The binder covered a surface of a HicA family toxin (type II toxin-antitoxin system, Bacillota) made up of one face of a helix, the neighboring strands and their adjoining loops. This surface combined a nonpolar patch of leucine and valine with several polar and charged side chains. The binder was a nanobody of 122 residues.

Target sequence: MPHYEKLYRKMKNNPKDVRFEDLEKLMTRVGGFETLPGKGDHVVFVHPDTGVQITVDTRGKRKPLKRYIVNDCLKLFDELNPDFGKEE

Starting design: ELQLVESGGGLVQAGGSLTVSCAASGRISDFYLMAWSRQAPGKERELVAGIFRSGRLEYADTVKGRFTISRDNAKNTLYLQMNSLKPEDTAMYYCAAVERTPGGRRKFTRYWGQGTQVTVSG

This is the structural model for those sequences.
Amino acid sequence: MPHYEKLYRKMKNNPKDVRFEDLEKLMTRVGGFETLPGKGDHVVFVHPDTGVQITVDTRGKRKPLKRYIVNDCLKLFDELNPDFGKEE
Amino acid sequence: ELQLVESGGGLVQAGGSLTVSCAASGRISDFYLMAWSRQAPGKERELVAGIFRSGRLEYADTVKGRFTISRDNAKNTLYLQMNSLKPEDTAMYYCAAVERTPGGRRKFTRYWGQGTQVTVSG
Repeated sequence: MPHYEKLYRKMKNNPKDVRFEDLEKLMTRVGGFETLPGKGDHVVFVHPDTGVQITVDTRGKRKPLKRYIVNDCLKLFDELNPDFGKEE
Repeated sequence: ELQLVESGGGLVQAGGSLTVSCAASGRISDFYLMAWSRQAPGKERELVAGIFRSGRLEYADTVKGRFTISRDNAKNTLYLQMNSLKPEDTAMYYCAAVERTPGGRRKFTRYWGQGTQVTVSG
């Protein structure tokens, strides 16, 4: 878990330098999302406990993701995982 | 125990509009997510629209710009306004409430109503 917190903070601070494989790790291993294939280079993140989805254009997975895609995914992650990285 | 009762379904012509409602027996402002999902024959149930407790709205790509989710917390009622209806919108529409499940493997528990049928002809 501590390395996923580091990954999350890096993504929050620098969303223009995020590759799909890092986003996928966070969303699926911590976020509670599963993946389904989309059309072409798209991947759908599905949150089975709520039914919430977000479709991501992976751009062939070699290029960094568009900043707005990363930010939109992180916003959903935050809504669905409000206790992540918060300890008292 | 939470009860969710949908109403307002019916037959409507393509291009038409319809509002469906969901009356809740409990306070809907307390739930993490209130949502509408739909299931057409032979297809899996899909989330159509949701409103998080924070106020953030989510819509399926297939309904963006045509459907609007809203809530009236004083009446404990969730609404879905459906405009520019298409035959592919034909489905059973279900109200859902999502709460966090403390202490378990699951983070969330989802409650369902019995559904209201929307049929779009033409």

Residues were numbered sequentially along each chain, not by an antibody scheme. At the start, the binder's CDR2 loop lay against target helix residues Leu76, Glu79 and Leu80, while CDR3 reached the target's His47 to Thr50 stretch and Asp83. Each variant was made by replacing binder residues in the running best, initially the starting design. All structures and outcomes were computed, not measured in an assay.

## Variant 1: F52D and R110Q

Binder Phe52 in CDR2 had rested on target Glu79 and Leu80, and binder Arg110 in CDR3 had hydrogen-bonded to the target backbone at Pro48 and Thr50. Together, F52D and R110Q were predicted to be highly unfavorable for binding and were discarded. No reliable pose emerged. A carboxylate beside target Glu79 or the loss of arginine's hydrogen bonds could have been responsible.

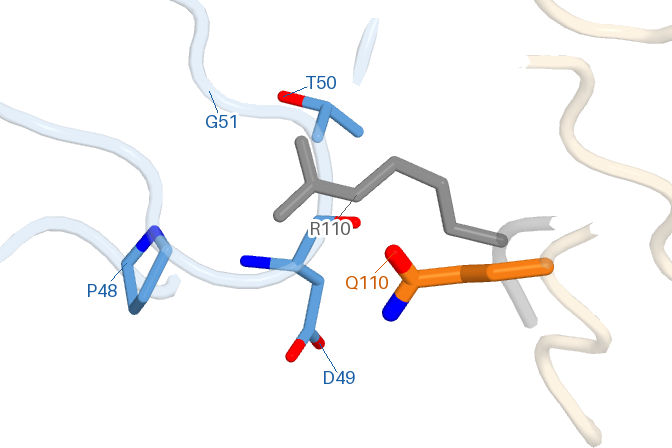
R110Q near target Pro48, Asp49 and Thr50, overlaid on the earlier pose, with the old side chain gray, the new one orange and target residues blue. These views use one predicted model apiece and draw its polar contacts as dashes; the discussion ignores those that don't recur across predictions.

## Variant 2: E58N

Binder Glu58 in CDR2 had lain against target Leu76. Against the target, the E58N form was predicted to perform far better than the running best, and it was carried forward. Asn58 touched target Val52 and hydrogen-bonded to the backbone of target Gln53. Elsewhere, binder Asp61 gained a hydrogen bond to target Thr55, and binder Arg56 formed a salt bridge with target Glu79 while nearing the like-charged Lys75. A short, neutral amide probably suited this partly nonpolar strand edge better than a carboxylate.

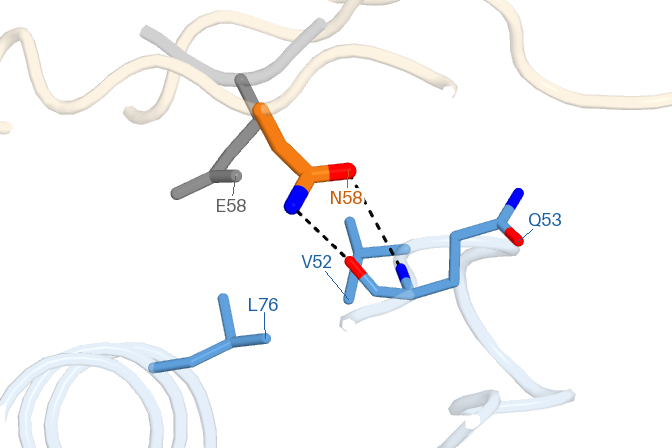
E58N with target Val52, Gln53 and Leu76.

## Variant 3: F108I and R110Y

In CDR3, binder Phe108 had contacted target His47, Asp49 and Thr50, while binder Arg110 had bonded to the target backbone from Pro48 to Thr50. Following F108I and R110Y, the modelled complex was much less stable, so the running best stood. The variant could not be placed with confidence. Losing either the flat ring at 108 or the hydrogen-bond donors at 110 may have loosened CDR3.

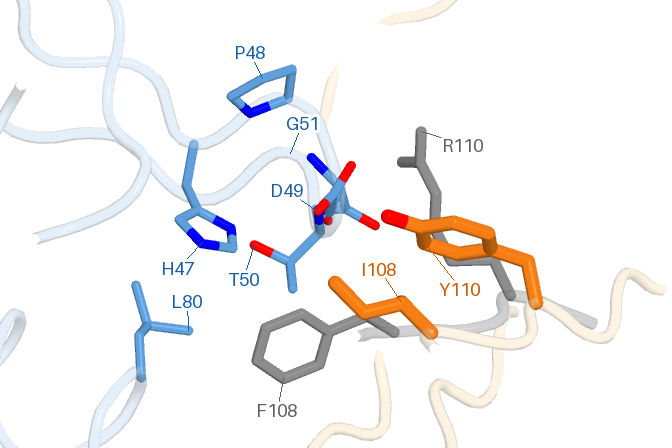
F108I and R110Y overlaid on the earlier pose, near target His47 to Gly51 and Leu80.

## Variant 4: Y32W and S54Y

Binder Tyr32 in CDR1 had touched target Glu79 and bonded to its backbone, and binder Ser54 in CDR2 had hydrogen-bonded to the same residue. Of the two, the running best and the Y32W/S54Y variant, the better predicted binder was the running best. Trp32 kept the backbone bond and also reached target Thr50 and Leu80, but Tyr54 made no lasting contact, and binder Phe108 lost target Asp49. These losses may have outweighed the larger ring's added coverage.

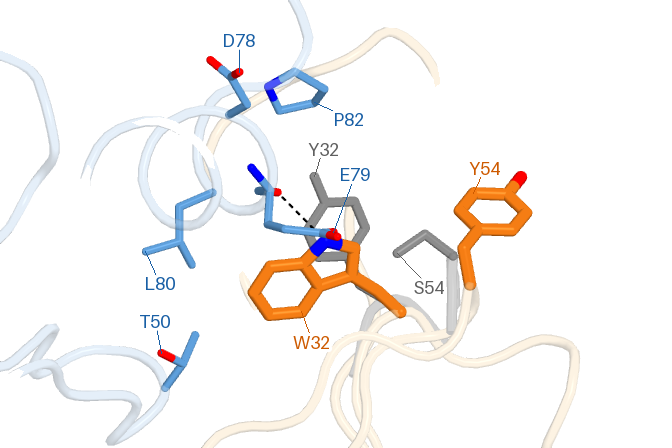
Y32W and S54Y with target Thr50, Glu79 and Leu80.

## Variant 5: F52R and R56Q

Binder Phe52 had covered target Val52, Leu76, Glu79 and Leu80, and binder Arg56 in CDR2 had lain along target Lys75 and paired with Glu79. F52R and R56Q were predicted to make the nanobody bind far worse, and neither was kept. No dependable pose was obtained. Placing a charge on the nonpolar patch was a plausible cause, although the replacements were not separated.

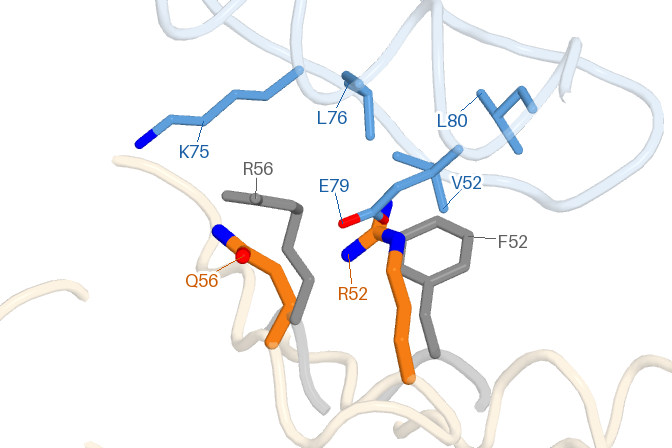
F52R and R56Q with target Val52, Lys75, Leu76, Glu79 and Leu80.

## Variant 6: R100K

Binder Arg100 in CDR3 had leaned on target Pro82 and formed a salt bridge with target Asp83. R100K was about neutral for predicted binding and was not adopted. Lys100 only grazed Pro82 and made no salt bridge, which suggested that the original ion pair contributed little.

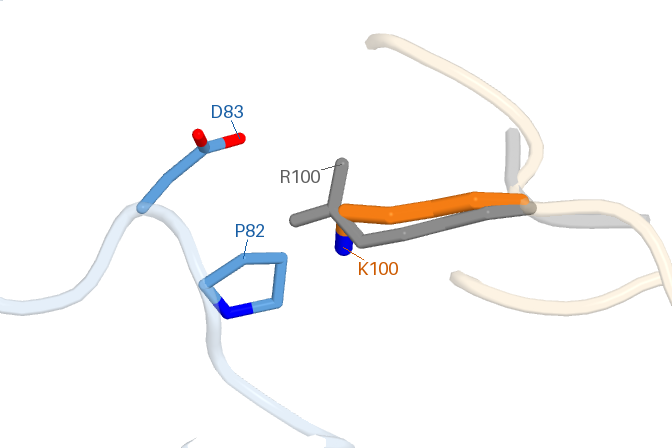
R100K with target Pro82 and Asp83.

## Variant 7: F52M

The ring of binder Phe52 had spanned target Val52, Leu76, Glu79 and Leu80. The F52M form was computed to perform far worse than the running best and was dropped. Met52 retained the helix contacts but lost target Val52, while binder Leu33 gained contact with target Thr50. Nonpolar character alone seemed insufficient, perhaps because a flexible chain could not bridge strand and helix as a rigid ring did.

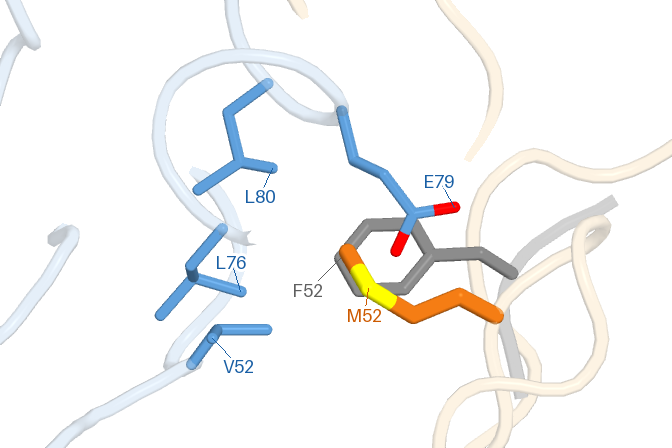
F52M with target Val52, Leu76, Glu79 and Leu80.

## Variant 8: R56L and R100W

Binder Arg56 had paired with target Glu79 close to the positive Lys75, and binder Arg100 had contacted target Pro82 and Asp83. Following R56L and R100W, the complex was predicted to be more stable, and this variant became the running best. Both salt bridges disappeared, but Leu56 still lay against target Lys75 and Glu79, and Trp100 rested on target Pro82. Relief of repulsion near Lys75, an aromatic face against proline, or both could have explained the gain.

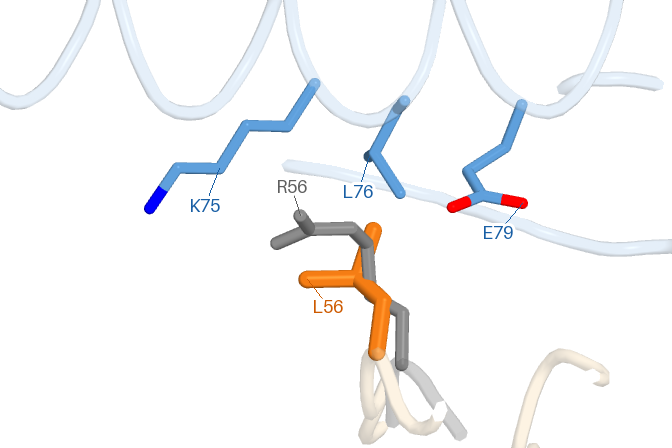
R56L with target Lys75, Leu76 and Glu79.

## Variant 9: T101N and F108Y

Binder Thr101 in CDR3 had made no persistent contact, whereas binder Phe108 had sat among target His47, Asp49, Thr50 and Leu80. Between the running best and the T101N/F108Y variant, the running best was expected to bind better and was retained. Asn101 likewise found no partner. Tyr108 kept the ring contacts and added a hydrogen bond to the backbone of target Leu80, which possibly failed to repay the cost of removing its hydroxyl from water.

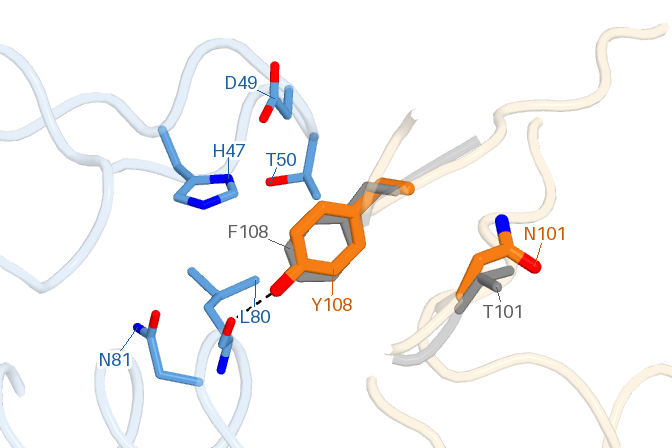
F108Y and T101N with target His47, Asp49, Thr50 and Leu80.

## Variant 10: N58F

Binder Asn58 had touched target Val52 and bonded to the backbone of target Gln53. In the prediction, N58F made the nanobody bind much worse, so asparagine stayed. Phe58 contacted both residues but lacked the hydrogen bond. Binder Phe52 also lost target Val52, and binder Asp61 lost its bond to target Thr55, suggesting that the bulky ring pushed its neighbors off the strand.

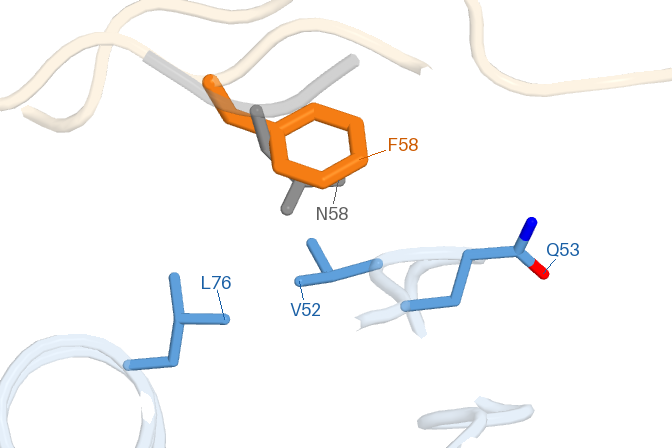
N58F with target Val52, Gln53 and Leu76.

## Variant 11: W100K and F108Y

Binder Trp100 had rested on target Pro82, and binder Phe108 on target His47, Asp49, Thr50 and Leu80. W100K with F108Y was unfavorable for predicted binding and was set aside. Lys100 scarcely reached Pro82, and Tyr108 exchanged its close fit against Leu80 for a backbone hydrogen bond. Reduced nonpolar contact at either position may have contributed.

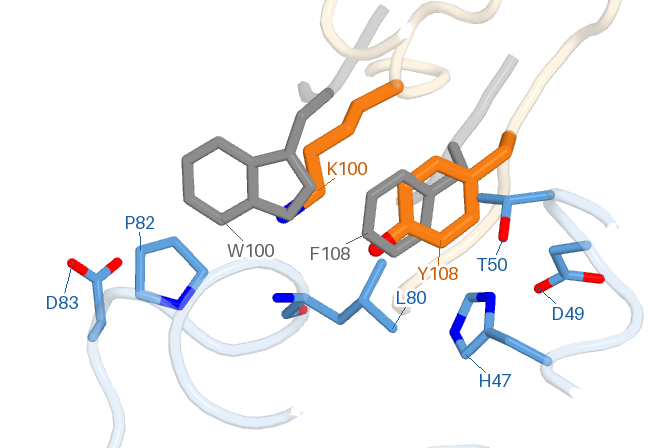
F108Y and W100K with target His47, Thr50, Leu80 and Pro82.

## Variant 12: F52R and K107R

Binder Phe52 had occupied the patch of target Val52, Leu76, Glu79 and Leu80, and binder Lys107 in CDR3 had formed a salt bridge with target Asp83. The F52R/K107R form was predicted to perform far worse than the running best and was not retained. Its placement was too uncertain to assign contacts. Because K107R preserved the charge, F52R seemed the likelier cause, although it was not tested alone.

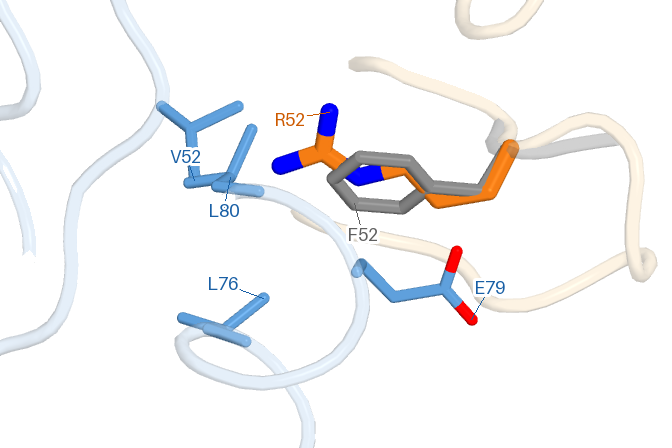
F52R overlaid on the earlier pose, with target Val52, Leu76, Glu79 and Leu80.

## Variant 13: F52L and L56G

Binder Phe52 had linked target Val52 with the helix, where binder Leu56 had touched target Lys75 and Glu79. Following F52L and L56G, the computed complex was far less stable, leaving the running best unchanged. Leu52 touched only target Glu79, and Gly56 had no consistent contact, although binder Leu33 reached target Val52. The smaller residues probably left the helix poorly covered.

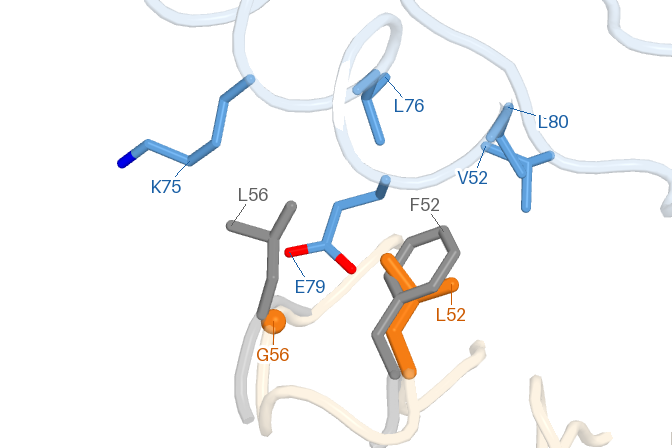
F52L and L56G with target Val52, Lys75, Leu76, Glu79 and Leu80.

## Variant 14: Y32L and S54L

In the running best, binder Tyr32 had lain on target Pro82, and binder Ser54 had hydrogen-bonded to target Glu79. Of the running best and the Y32L/S54L variant, neither was clearly the better predicted binder, and the replacements were not kept. Leu32 merely brushed target Glu79 and Leu80, and Leu54 had no regular partner. The original contacts therefore appeared dispensable, and the lost serine bond alone was unlikely to explain variant 4.

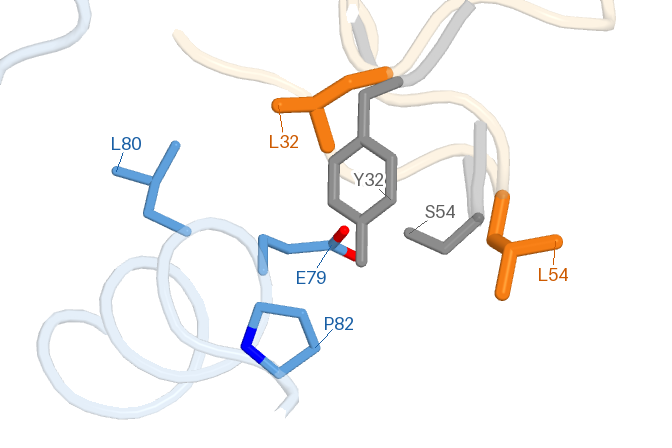
Y32L and S54L with target Glu79, Leu80 and Pro82.

## Variant 15: S54H and F108N

Binder Ser54 had bonded to target Glu79, and binder Phe108 had fitted against target His47, Asp49, Thr50 and Leu80. S54H and F108N were expected to make the nanobody bind far worse and were discarded. His54 hardly met Glu79, and Asn108 made only a hydrogen bond to the Asp49 backbone. Binder Arg110 lost its bond to target Thr50, while binder Leu56 gained target Leu76. Given the earlier tolerance at position 54, loss of the ring was the more plausible cause.

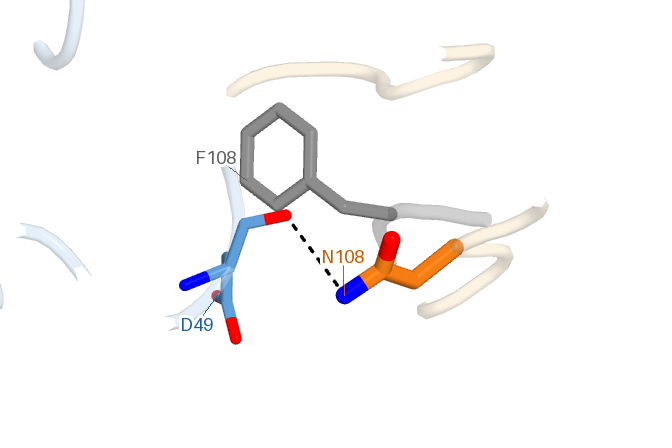
F108N with target Asp49, the old binder overlaid on the new pose.

## Variant 16: F108Y

Binder Phe108, which had contacted target His47, Asp49, Thr50 and Leu80, was replaced alone. F108Y was predicted to be unfavorable for binding and was not adopted. Tyr108 bonded to the Leu80 backbone instead of resting against that residue, and binder Arg110 lost its bond to target Pro48. All variants with Tyr108 fared worse despite the added hydrogen bond, suggesting that this site accommodated a hydroxyl poorly.

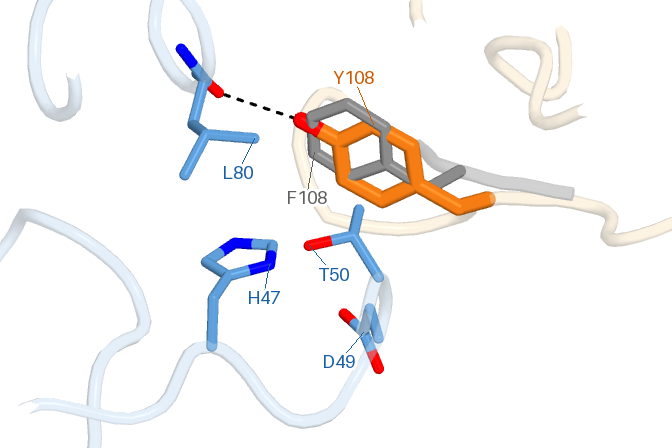
F108Y with target His47, Asp49, Thr50 and Leu80.

## Overall best design and target preferences

The overall best was variant 8, which carried E58N, R56L and R100W. It had a confidently modelled interface and was predicted to bind far better than the starting design.

Final sequence: ELQLVESGGGLVQAGGSLTVSCAASGRISDFYLMAWSRQAPGKERELVAGIFRSGLLNYADTVKGRFTISRDNAKNTLYLQMNSLKPEDTAMYYCAAVEWTPGGRRKFTRYWGQGTQVTVSG

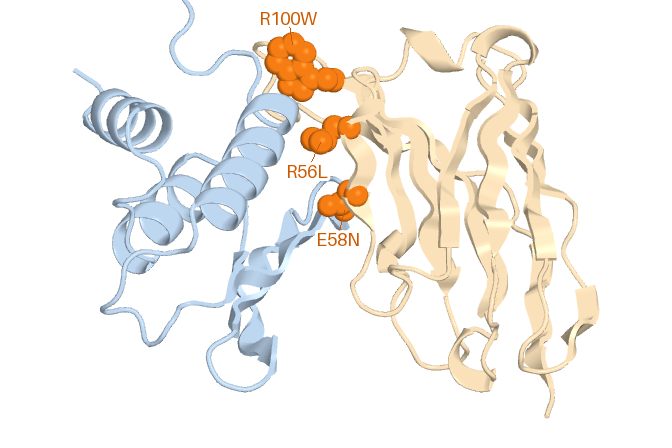
The whole final complex, with the target pale blue, the binder pale orange and the side chains from E58N, R56L and R100W as orange spheres.

The predictions favored an interface built on two binder phenylalanines: Phe52 between target Val52 and the helix, and Phe108 between the target's His47 to Thr50 stretch and Leu80. They also favored a small, neutral amide at binder position 58 that bonded to the target Gln53 backbone, accompanied by framework Asp61 on target Thr55. Binder Arg110 held the target loop backbone and appeared worth keeping, although it was never replaced alone.

At the edges, binder Leu56 against target Lys75 and Glu79 and binder Trp100 on target Pro82 were jointly preferred to salt-bridging arginines. Binder positions 32 and 54 tolerated a pair of leucines but fared worse with tryptophan and tyrosine. The predictions argued against charged or aliphatic residues at binder position 52, an acid or a bulky ring at 58, and adding a hydroxyl or removing the ring at 108.